Mutations in a nanobody designed against an Asgard group FAD synthase

The target was FAD synthase from the Asgard group.

Target sequence: MAGKRVLAAGKFDILHLGHIAYLEQARELAGEDGELIVVIARDSTIVRERGAPPVFPQEQRRRLVQSLRVVDKAVIGYEGADPSRIVTEYRPDVIALGYDQRLDVEKLQQQLRSHGITVDVVRLEKRSADGLSSSTRIRKRIIEYYKNNGTVR

Starting nanobody, numbered sequentially along the chain: QVQLQESGGGLVQPGGSLRLSCAASGSSFIFDYMGWYRQDPGKGRELVALIAILGSASYAGSVKGRFTISRDNAKNTVYLEMSSLKPEDTAVYYCNAWLVVIGLKPQQFWGQGTQVTVSS

Folding the sequences together gives this model.
């Protein structure tokens, strides 16, 4: 079975088991001889999207993701929102979308076909994960802790 | 009270260079991010450049390759070196800083702004 190059993407701010479930599914698509490349959102992109920067700066997030056993390469994405640049550079066989990621798949594939590039887009399932599996829930847990235990000197 | 004070703005010809500085005072802490925004009349503020505490930087596409952001944590100061300036770079430039603490809302601080004008 021939290995595939799979491209995954995300913010990966505070790593949690939801991130791991996503990347494990993406790794399964690549197969034994394949390659999983993960694109890390830039700090500036996160500021533009959310109005505030992430907890961890982009190079820290890249290094953390690069250290995961299922990840072959973690790279920092380009400035701007055009996914065709990263696809053109890395030439993946598959783009793995998380269950909640938004992408106009038909538009992207049409753009790439006009340049002679074909890529499959696979939307992965929400896979159950024990414990804290979202950055929002982690932040809420921390906030509730300080509310219940008062001010720390 | 934290205060951010910009300097280095002014009038310059197209193709010229300027160096903006922004010093923070009234703070004993180092900001998690510092950066520069700019604002044209009638428009919202645009993020120009952002630099994290350990020096990783990101830029707006319109300034990449021409502008360089840097910071000196010992002086609590951020710089913007602007080269190959164009009339389109004319704006008020605002220094910006962030504290990002898990469990708290991110805190944002602004300077008063410095005018950069690129005109012949």
């Amino acid at each position: 079975m021939a290995g595939k190059r799979v491209l995954a993407a995300g913010k990966f701010d505070i790593l949690h088991l939801g991130h791991i479930a996503y990347l494990e599914q993406a790794r399964e698509l690549a197969g034994e001889d394949g390659e999983l490349i993960v694109v890390i959102a830039r700090d500036s992109t996160i500021v533009r999207e959310r109005g505030a920067p992430p907890v961890f700066p982009q190079e820290q997030r890249r290094r953390l993701v690069q250290s995961l056993r299922v990840v072959d390469k973690a790279v920092i994405g380009y400035e701007g929102a055009d996914p065709s640049r990263i696809v053109t550079e890395y030439r993946p066989d598959v783009i793995a979308l998380g269950y909640d990621q938004r992408l106009d798949v038909e538009k992207l594939q049409q753009q790439l076909r006009s340049h002679g590039i074909t890529v499959d887009v696979v939307r992965l399932e929400k896979r159950s994960a024990d414990g804290l599996s979202s950055s929002t829930r982690i932040r809420k847990r921390i906030i509730e802790y300080y509310k219940n235990n008062g001010t720390v000197r | 009270q934290v205060q951010l004070q910009e300097s280095g703005g002014g009038l310059v010809q197209p193709g010229g260079s300027l160096r903006l500085s922004c010093a923070a005072s009234g703070s004993s802490f180092i900001f998690d991010y510092m950066g520069w925004y700019r604002q044209d009349p009638g428009k919202g503020r645009e993020l120009v450049a952002l630099i994290a505490i350990l020096g990783s930087a990101s830029y707006a596409g319109s300034v990449k390759g021409r502008f360089t952001i840097s910071r000196d944590n010992a002086k609590n100061t951020v710089y913007l070196e602007m080269s190959s300036l164009k009339p389109e770079d004319t704006a008020v430039y605002y220094c910006n800083a962030w504290l990002v603490v898990i469990g708290l809302k991110p805190q944002q601080f602004w300077g008063q702004g410095t005018q950069v004008t690129v005109s012949s």

Every structure and binding outcome here came from prediction, and nothing was measured.

Design 1 combined Y33F, A52V and S56T, and predicted affinity decreased sharply. In the starting binder, Tyr33 in CDR1 lay against target Asp43, Pro53, Pro54 and Pro57 and hydrogen-bonded to the Pro54 backbone. In CDR2, binder Ala52 met target Pro57, while binder Ser56 only grazed the surface. The mutant could not be placed reliably. Losing the tyrosine hydroxyl or crowding position 52 may have mattered, but the effects could not be separated.

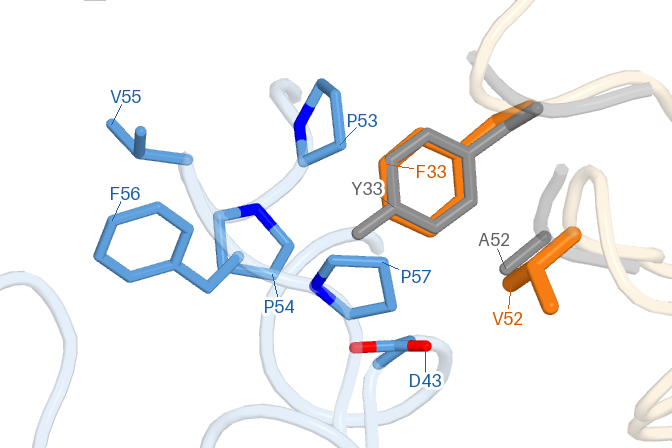
Y33F and A52V near target Asp43, Pro54 and Pro57, with old side chains in gray, new ones in orange and target residues in blue. Each close-up shows one of several predicted models, with close polar atoms joined by dashes; some don't hold up in repeat predictions, and the text doesn't count them.

Design 2 introduced S58N in CDR2, which was predicted to be beneficial. Binder Ser58 had simply rested against target Ser44. Asparagine kept that contact and hydrogen-bonded to target Arg42, Ser44 and Gln58, although binder Ala57 lost its backbone bond to Gln58. An amide both donates and accepts hydrogen bonds, which probably suited this polar patch. This design became the parent sequence.

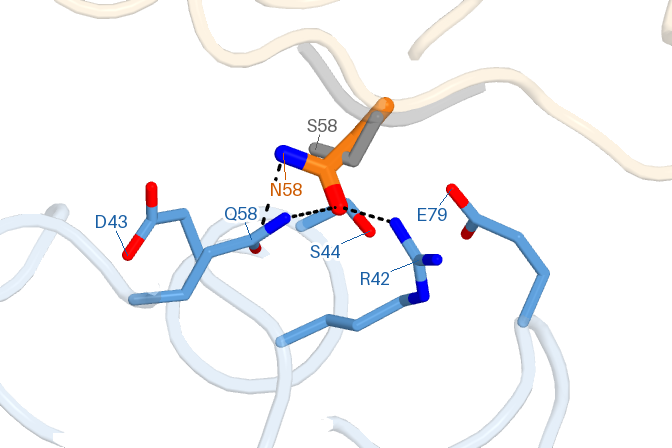
S58N beside target Arg42, Ser44 and Gln58.

Design 3 carried A52F and was predicted to weaken binding greatly. The binder's alanine had sat against target Pro57, and with phenylalanine no dependable complex emerged. The likely reason was that a space suited to a methyl group could not take an aromatic ring.

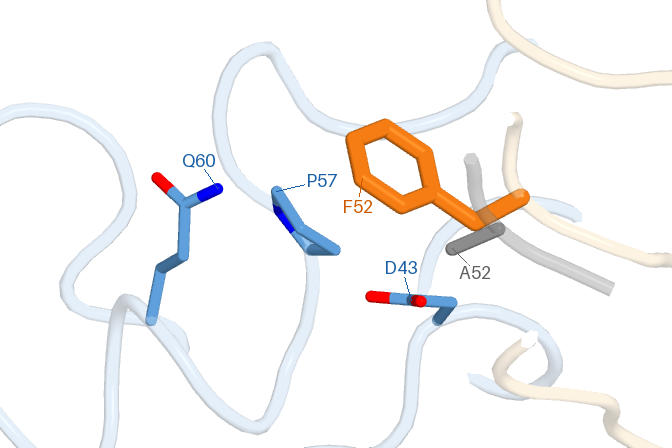
A52F with target Asp43, Pro57 and Gln60.

Design 4 made the CDR3 mutation G103I, which was predicted to be neutral. Binder Gly103 had only brushed target Ile143. Isoleucine found no lasting partner, and neighbouring binder Ile102 lost its contacts with target Val55 and Ile142. The added hydrophobic bulk bought nothing, and the parent sequence was kept.

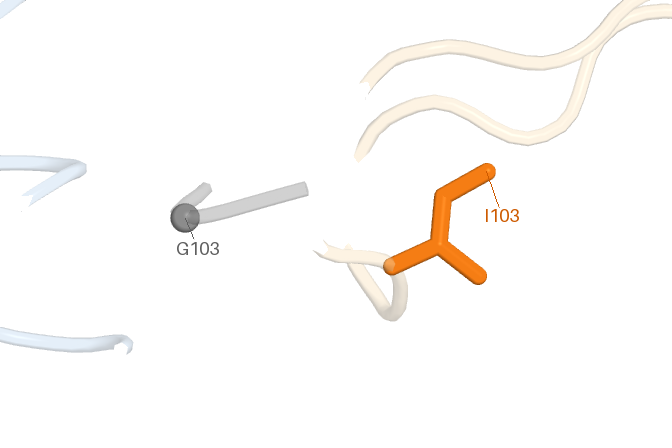
G103I, with the old binder laid onto the new pose and no target residue near enough to be drawn.

Design 5 tested Y33V alone, and predicted affinity fell steeply. The binding geometry became uncertain. Valine is short and has no hydroxyl, so it presumably could neither cover target Asp43 and the nearby prolines nor replace the tyrosine's hydrogen bond to the Pro54 backbone.

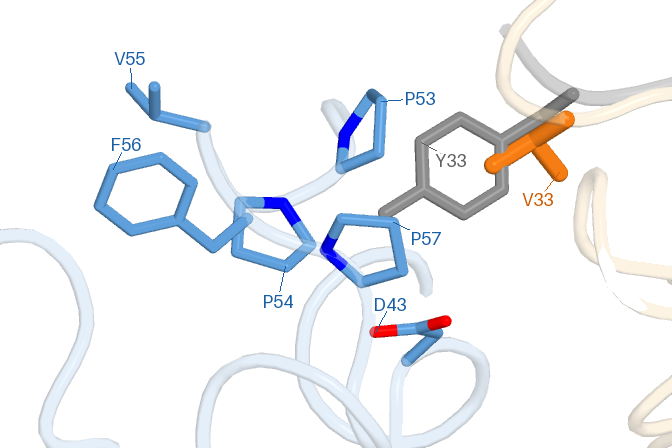
Y33V with target Asp43, Pro53, Pro54 and Pro57.

Design 6 brought together Y33A, L50G and A57N, a set predicted to be strongly deleterious. Binder Tyr33 and Leu50 had both leaned on target Asp43, whereas binder Ala57 lay at the fringe of target Arg42 and Gln58. No trustworthy arrangement was found. Stripping two large side chains plausibly hollowed out the interface, though no one mutation could be blamed.

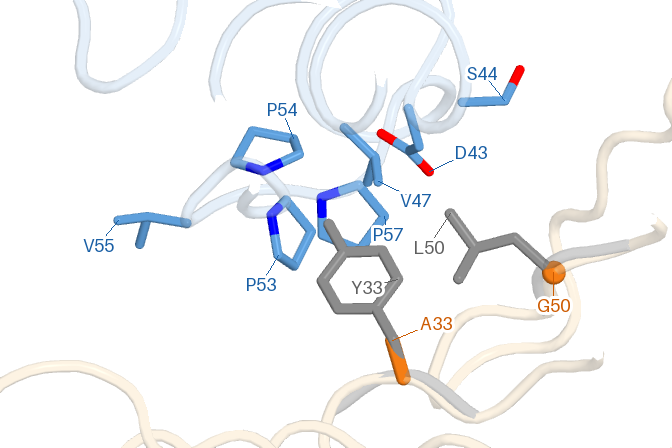
Y33A and L50G, laid onto the earlier design's pose, near target Asp43, Pro53 and Pro54.

Design 7 changed CDR2 with I53A, A57P and N58D, and predicted affinity was essentially unchanged. Binder position 53 made no steady contact before or after, and the new proline only skimmed target Gln58. Binder Asp58 formed a salt bridge with target Arg42 and hydrogen bonds with Ser44, but lacked asparagine's bond to Gln58. These gains and losses may have cancelled, and the mutations were not retained.

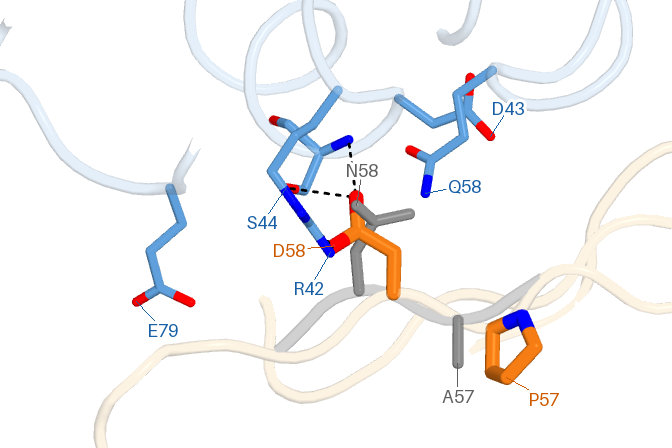
N58D and A57P with target Arg42, Ser44 and Gln58.

Design 8 contained A57Q, Y59W and G103H, which together were predicted to be neutral. Binder Gln57 bonded to target Arg42 and Gln58, Trp59 preserved the tyrosine's bond to target Glu79, and His103 reached target Arg139. All these hydrogen bonds used the binder's backbone, so they did not directly employ the new side chains. Binder Leu104 gained contact with target Ile143, while binder Ile102 left target Val55 and Ile142. The parent sequence stayed.

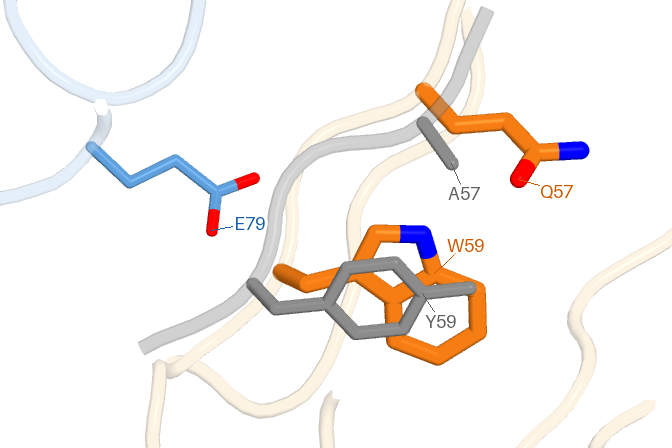
A57Q and Y59W with target Glu79.

Design 9 placed V100D in CDR3, and the mutation was predicted to be highly deleterious. Binder Val100 had nestled against target Pro53 and Val55, and the aspartate variant had no convincing bound structure. Burying a carboxylate against nonpolar side chains costs it its surrounding water, which probably explained the loss.

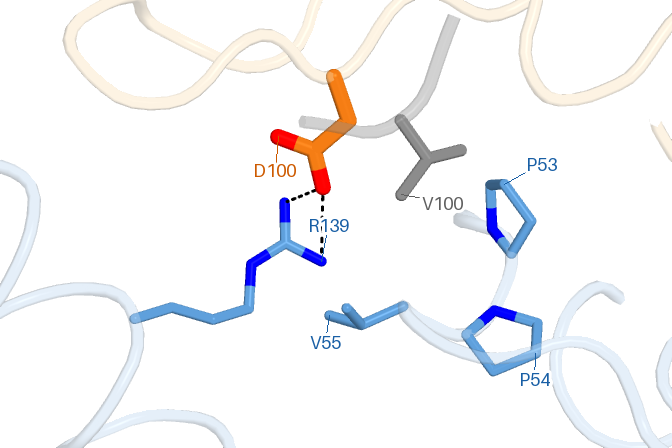
V100D beside target Pro53, Pro54 and Val55.

Design 10 isolated N58D, and predicted affinity decreased. Aspartate again formed a salt bridge with target Arg42 and hydrogen-bonded to Ser44, and binder Gly61 gained a backbone bond to target Glu79. However, the bond to target Gln58 disappeared, and the new negative charge lay in a region containing target Asp43 and Glu79, which may have offset the salt bridge. The contacts did not reveal why its companions in design 7 had compensated.

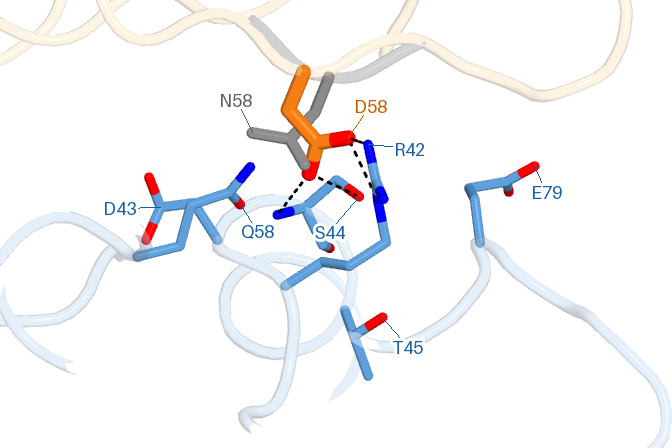
N58D among target Arg42, Asp43, Ser44, Gln58 and Glu79.

Design 11 combined D32N, L54D and Y59I and was predicted to strengthen binding. Binder position 32 stayed out of steady contact. Binder Leu54 had hardly reached target Gln60, whereas Asp54 settled against target Pro57, and binder Ser56 now met target Gln58. Binder Ile59 gave up the backbone bond to target Glu79, Tyr33 lost contact with target Pro57, and binder Lys64 was no longer close to the like-charged target Arg42. A better-seated CDR2 and less repulsion may have helped, but no single mutation could be credited. All three entered the parent sequence.

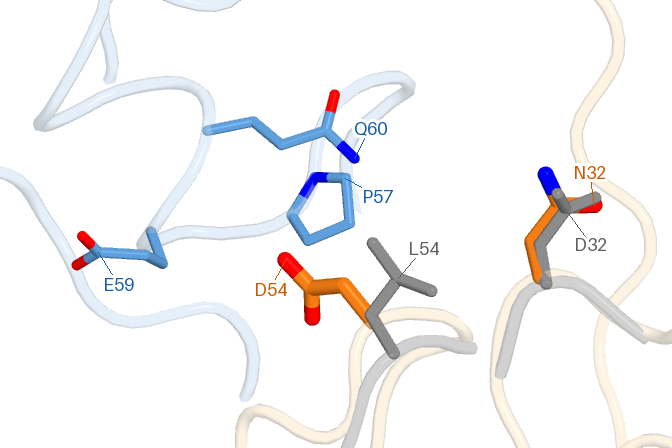
L54D and D32N with target Pro57, Glu59 and Gln60.

Design 12 tried Y33H, which was predicted to weaken binding. Histidine still touched target Asp43 and Pro53 and made a hydrogen bond to Asp43. It lost both the packing and the backbone bond at target Pro54, and binder Ser56 slipped off target Gln58. The smaller ring apparently replaced only part of what tyrosine had provided.

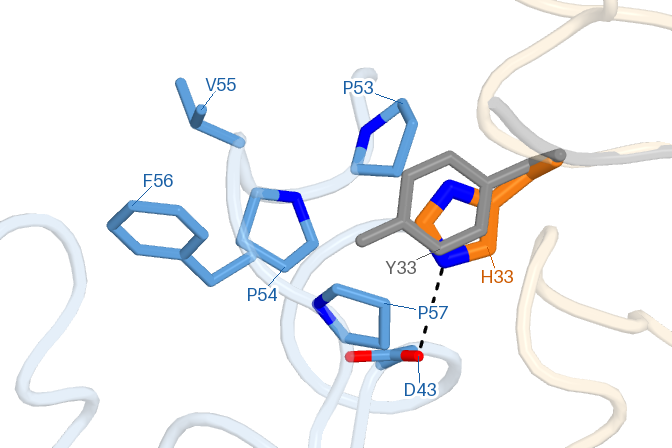
Y33H near target Asp43, Pro53 and Pro54.

Design 13 substituted Y33R and brought a large decrease in predicted affinity. Arginine might in principle have paired with target Asp43, but the model gave no reliable complex. A flexible, charged side chain was probably a poor replacement for a flat ring lying against target Pro53 and Pro54.

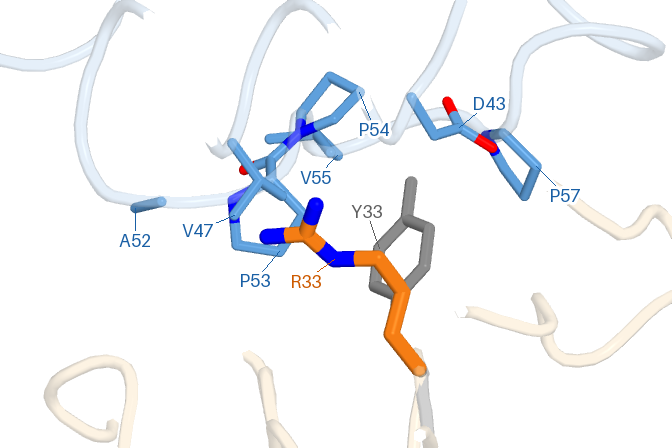
Y33R, laid onto the earlier design's pose, with target Asp43, Pro53 and Pro54.

Design 14 reversed an earlier mutation with N58S, and the effect was predicted to be neutral. Binder Ser58 hydrogen-bonded to target Arg42 and Ser44, while the backbone of binder Ala57 bonded to target Arg42 and Gln58. Serine thus made bonds it had lacked in the starting design, suggesting that asparagine's advantage depended on the surrounding sequence. The parent sequence kept Asn58.

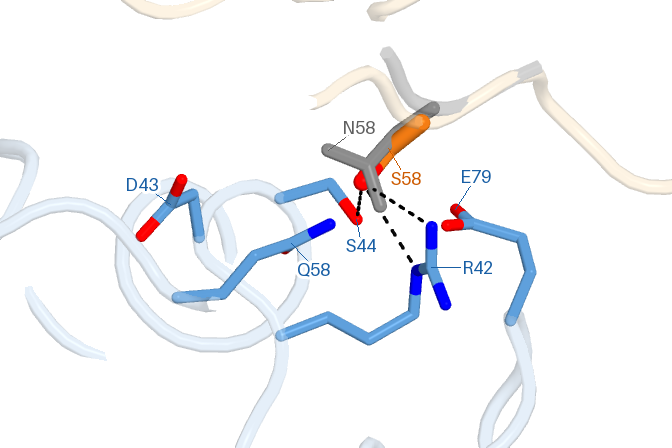
N58S beside target Arg42, Ser44 and Gln58.

Design 15 joined A52S, S56D and W98F, and predicted affinity dropped substantially. Binder Ser52 still touched target Pro57. Binder Asp56 kept contact with target Gln58 but brought its negative charge close to target Asp43. In CDR3, Phe98 retained target Pro53 but lost target Ala52, which tryptophan had also covered. Framework Leu47 gained a contact with target Arg48. Repulsion and the smaller ring were both plausible causes, though neither was tested alone.

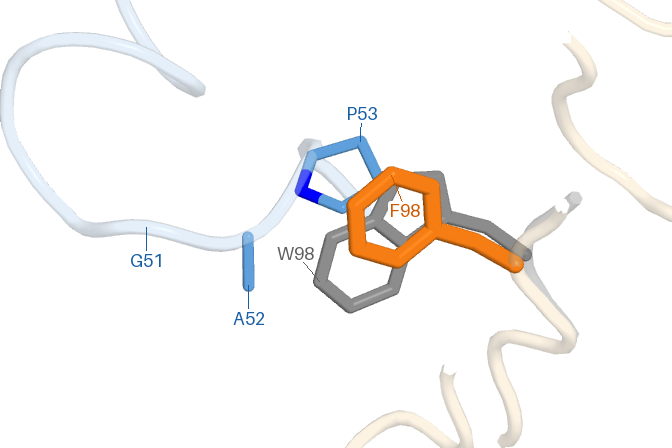
W98F with target Gly51, Ala52 and Pro53.

Design 16 carried N58M and was predicted to be severely deleterious. The variant could not be positioned with confidence. Methionine is longer than asparagine and largely nonpolar, so it probably fitted poorly where the amide had hydrogen-bonded to target Arg42, Ser44 and Gln58.

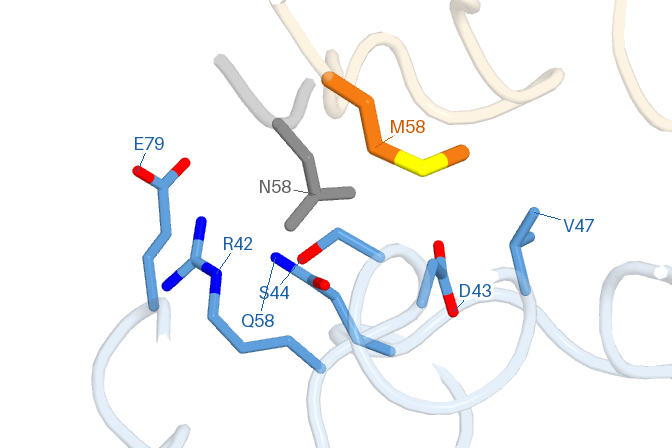
N58M with target Arg42, Ser44 and Gln58.

Design 17 combined Y33M, A52W and N58H, which were predicted to weaken binding drastically. No credible binding mode remained. The mutations removed the binder's ring from target Pro53 and Pro54, put a bulky indole where alanine had met target Pro57, and replaced the amide facing target Arg42 and Ser44. Each position had already proved sensitive, so any of them could have contributed.

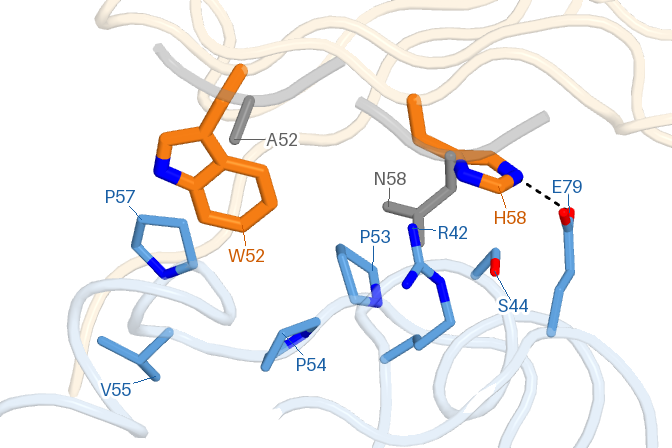
N58H and A52W with target Arg42, Ser44, Pro54 and Pro57.

The best sequence overall was design 11, carrying D32N, L54D, S58N and Y59I. Its modelled interface was confident, and it was predicted to bind far better than the starting nanobody.

Final sequence: QVQLQESGGGLVQPGGSLRLSCAASGSSFIFNYMGWYRQDPGKGRELVALIAIDGSANIAGSVKGRFTISRDNAKNTVYLEMSSLKPEDTAVYYCNAWLVVIGLKPQQFWGQGTQVTVSS

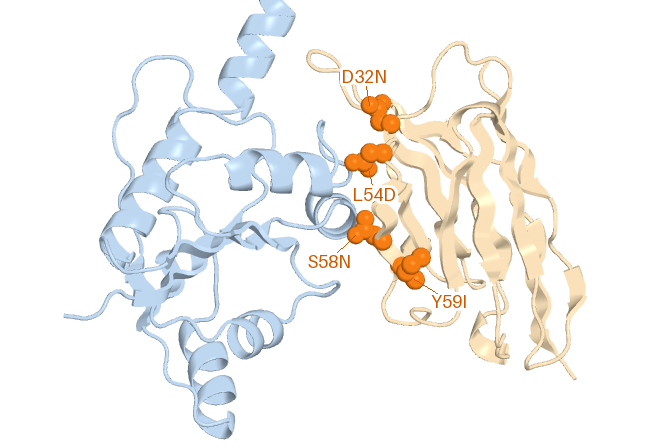
The whole final complex, with the target in pale blue, the binder in pale orange and side chains that differ from the start as orange spheres.

The predictions favored a binder that covered the target's proline-rich loop with closely fitting side chains. Binder Tyr33 was central, supplying a ring against target Asp43, Pro53 and Pro54 and a hydrogen bond to the Pro54 backbone. Binder position 52 did best as a small alanine against target Pro57, and position 100 as a hydrophobic valine against target Val55. Around them, binder Trp98 and Pro106 covered target Ala52, Ile102 met target Ile14, Val55 and Ile142, Leu47 met target Ser44 and Val47, and Leu50 met target Asp43, although these were never varied alone.

At the polar patch of target Arg42, Ser44 and Gln58, the predictions favored a compact, uncharged hydrogen-bonding residue at binder position 58, either asparagine or, in the final background, serine. Binder Asn32, Asp54 and Ile59 were supported only as a group. The predictions argued against replacing Tyr33, adding a bulky ring at position 52, putting aspartate at 100, or using methionine at 58, and less firmly against negative charge at 56 or 58. An extra salt bridge or backbone hydrogen bond did not by itself ensure higher predicted affinity.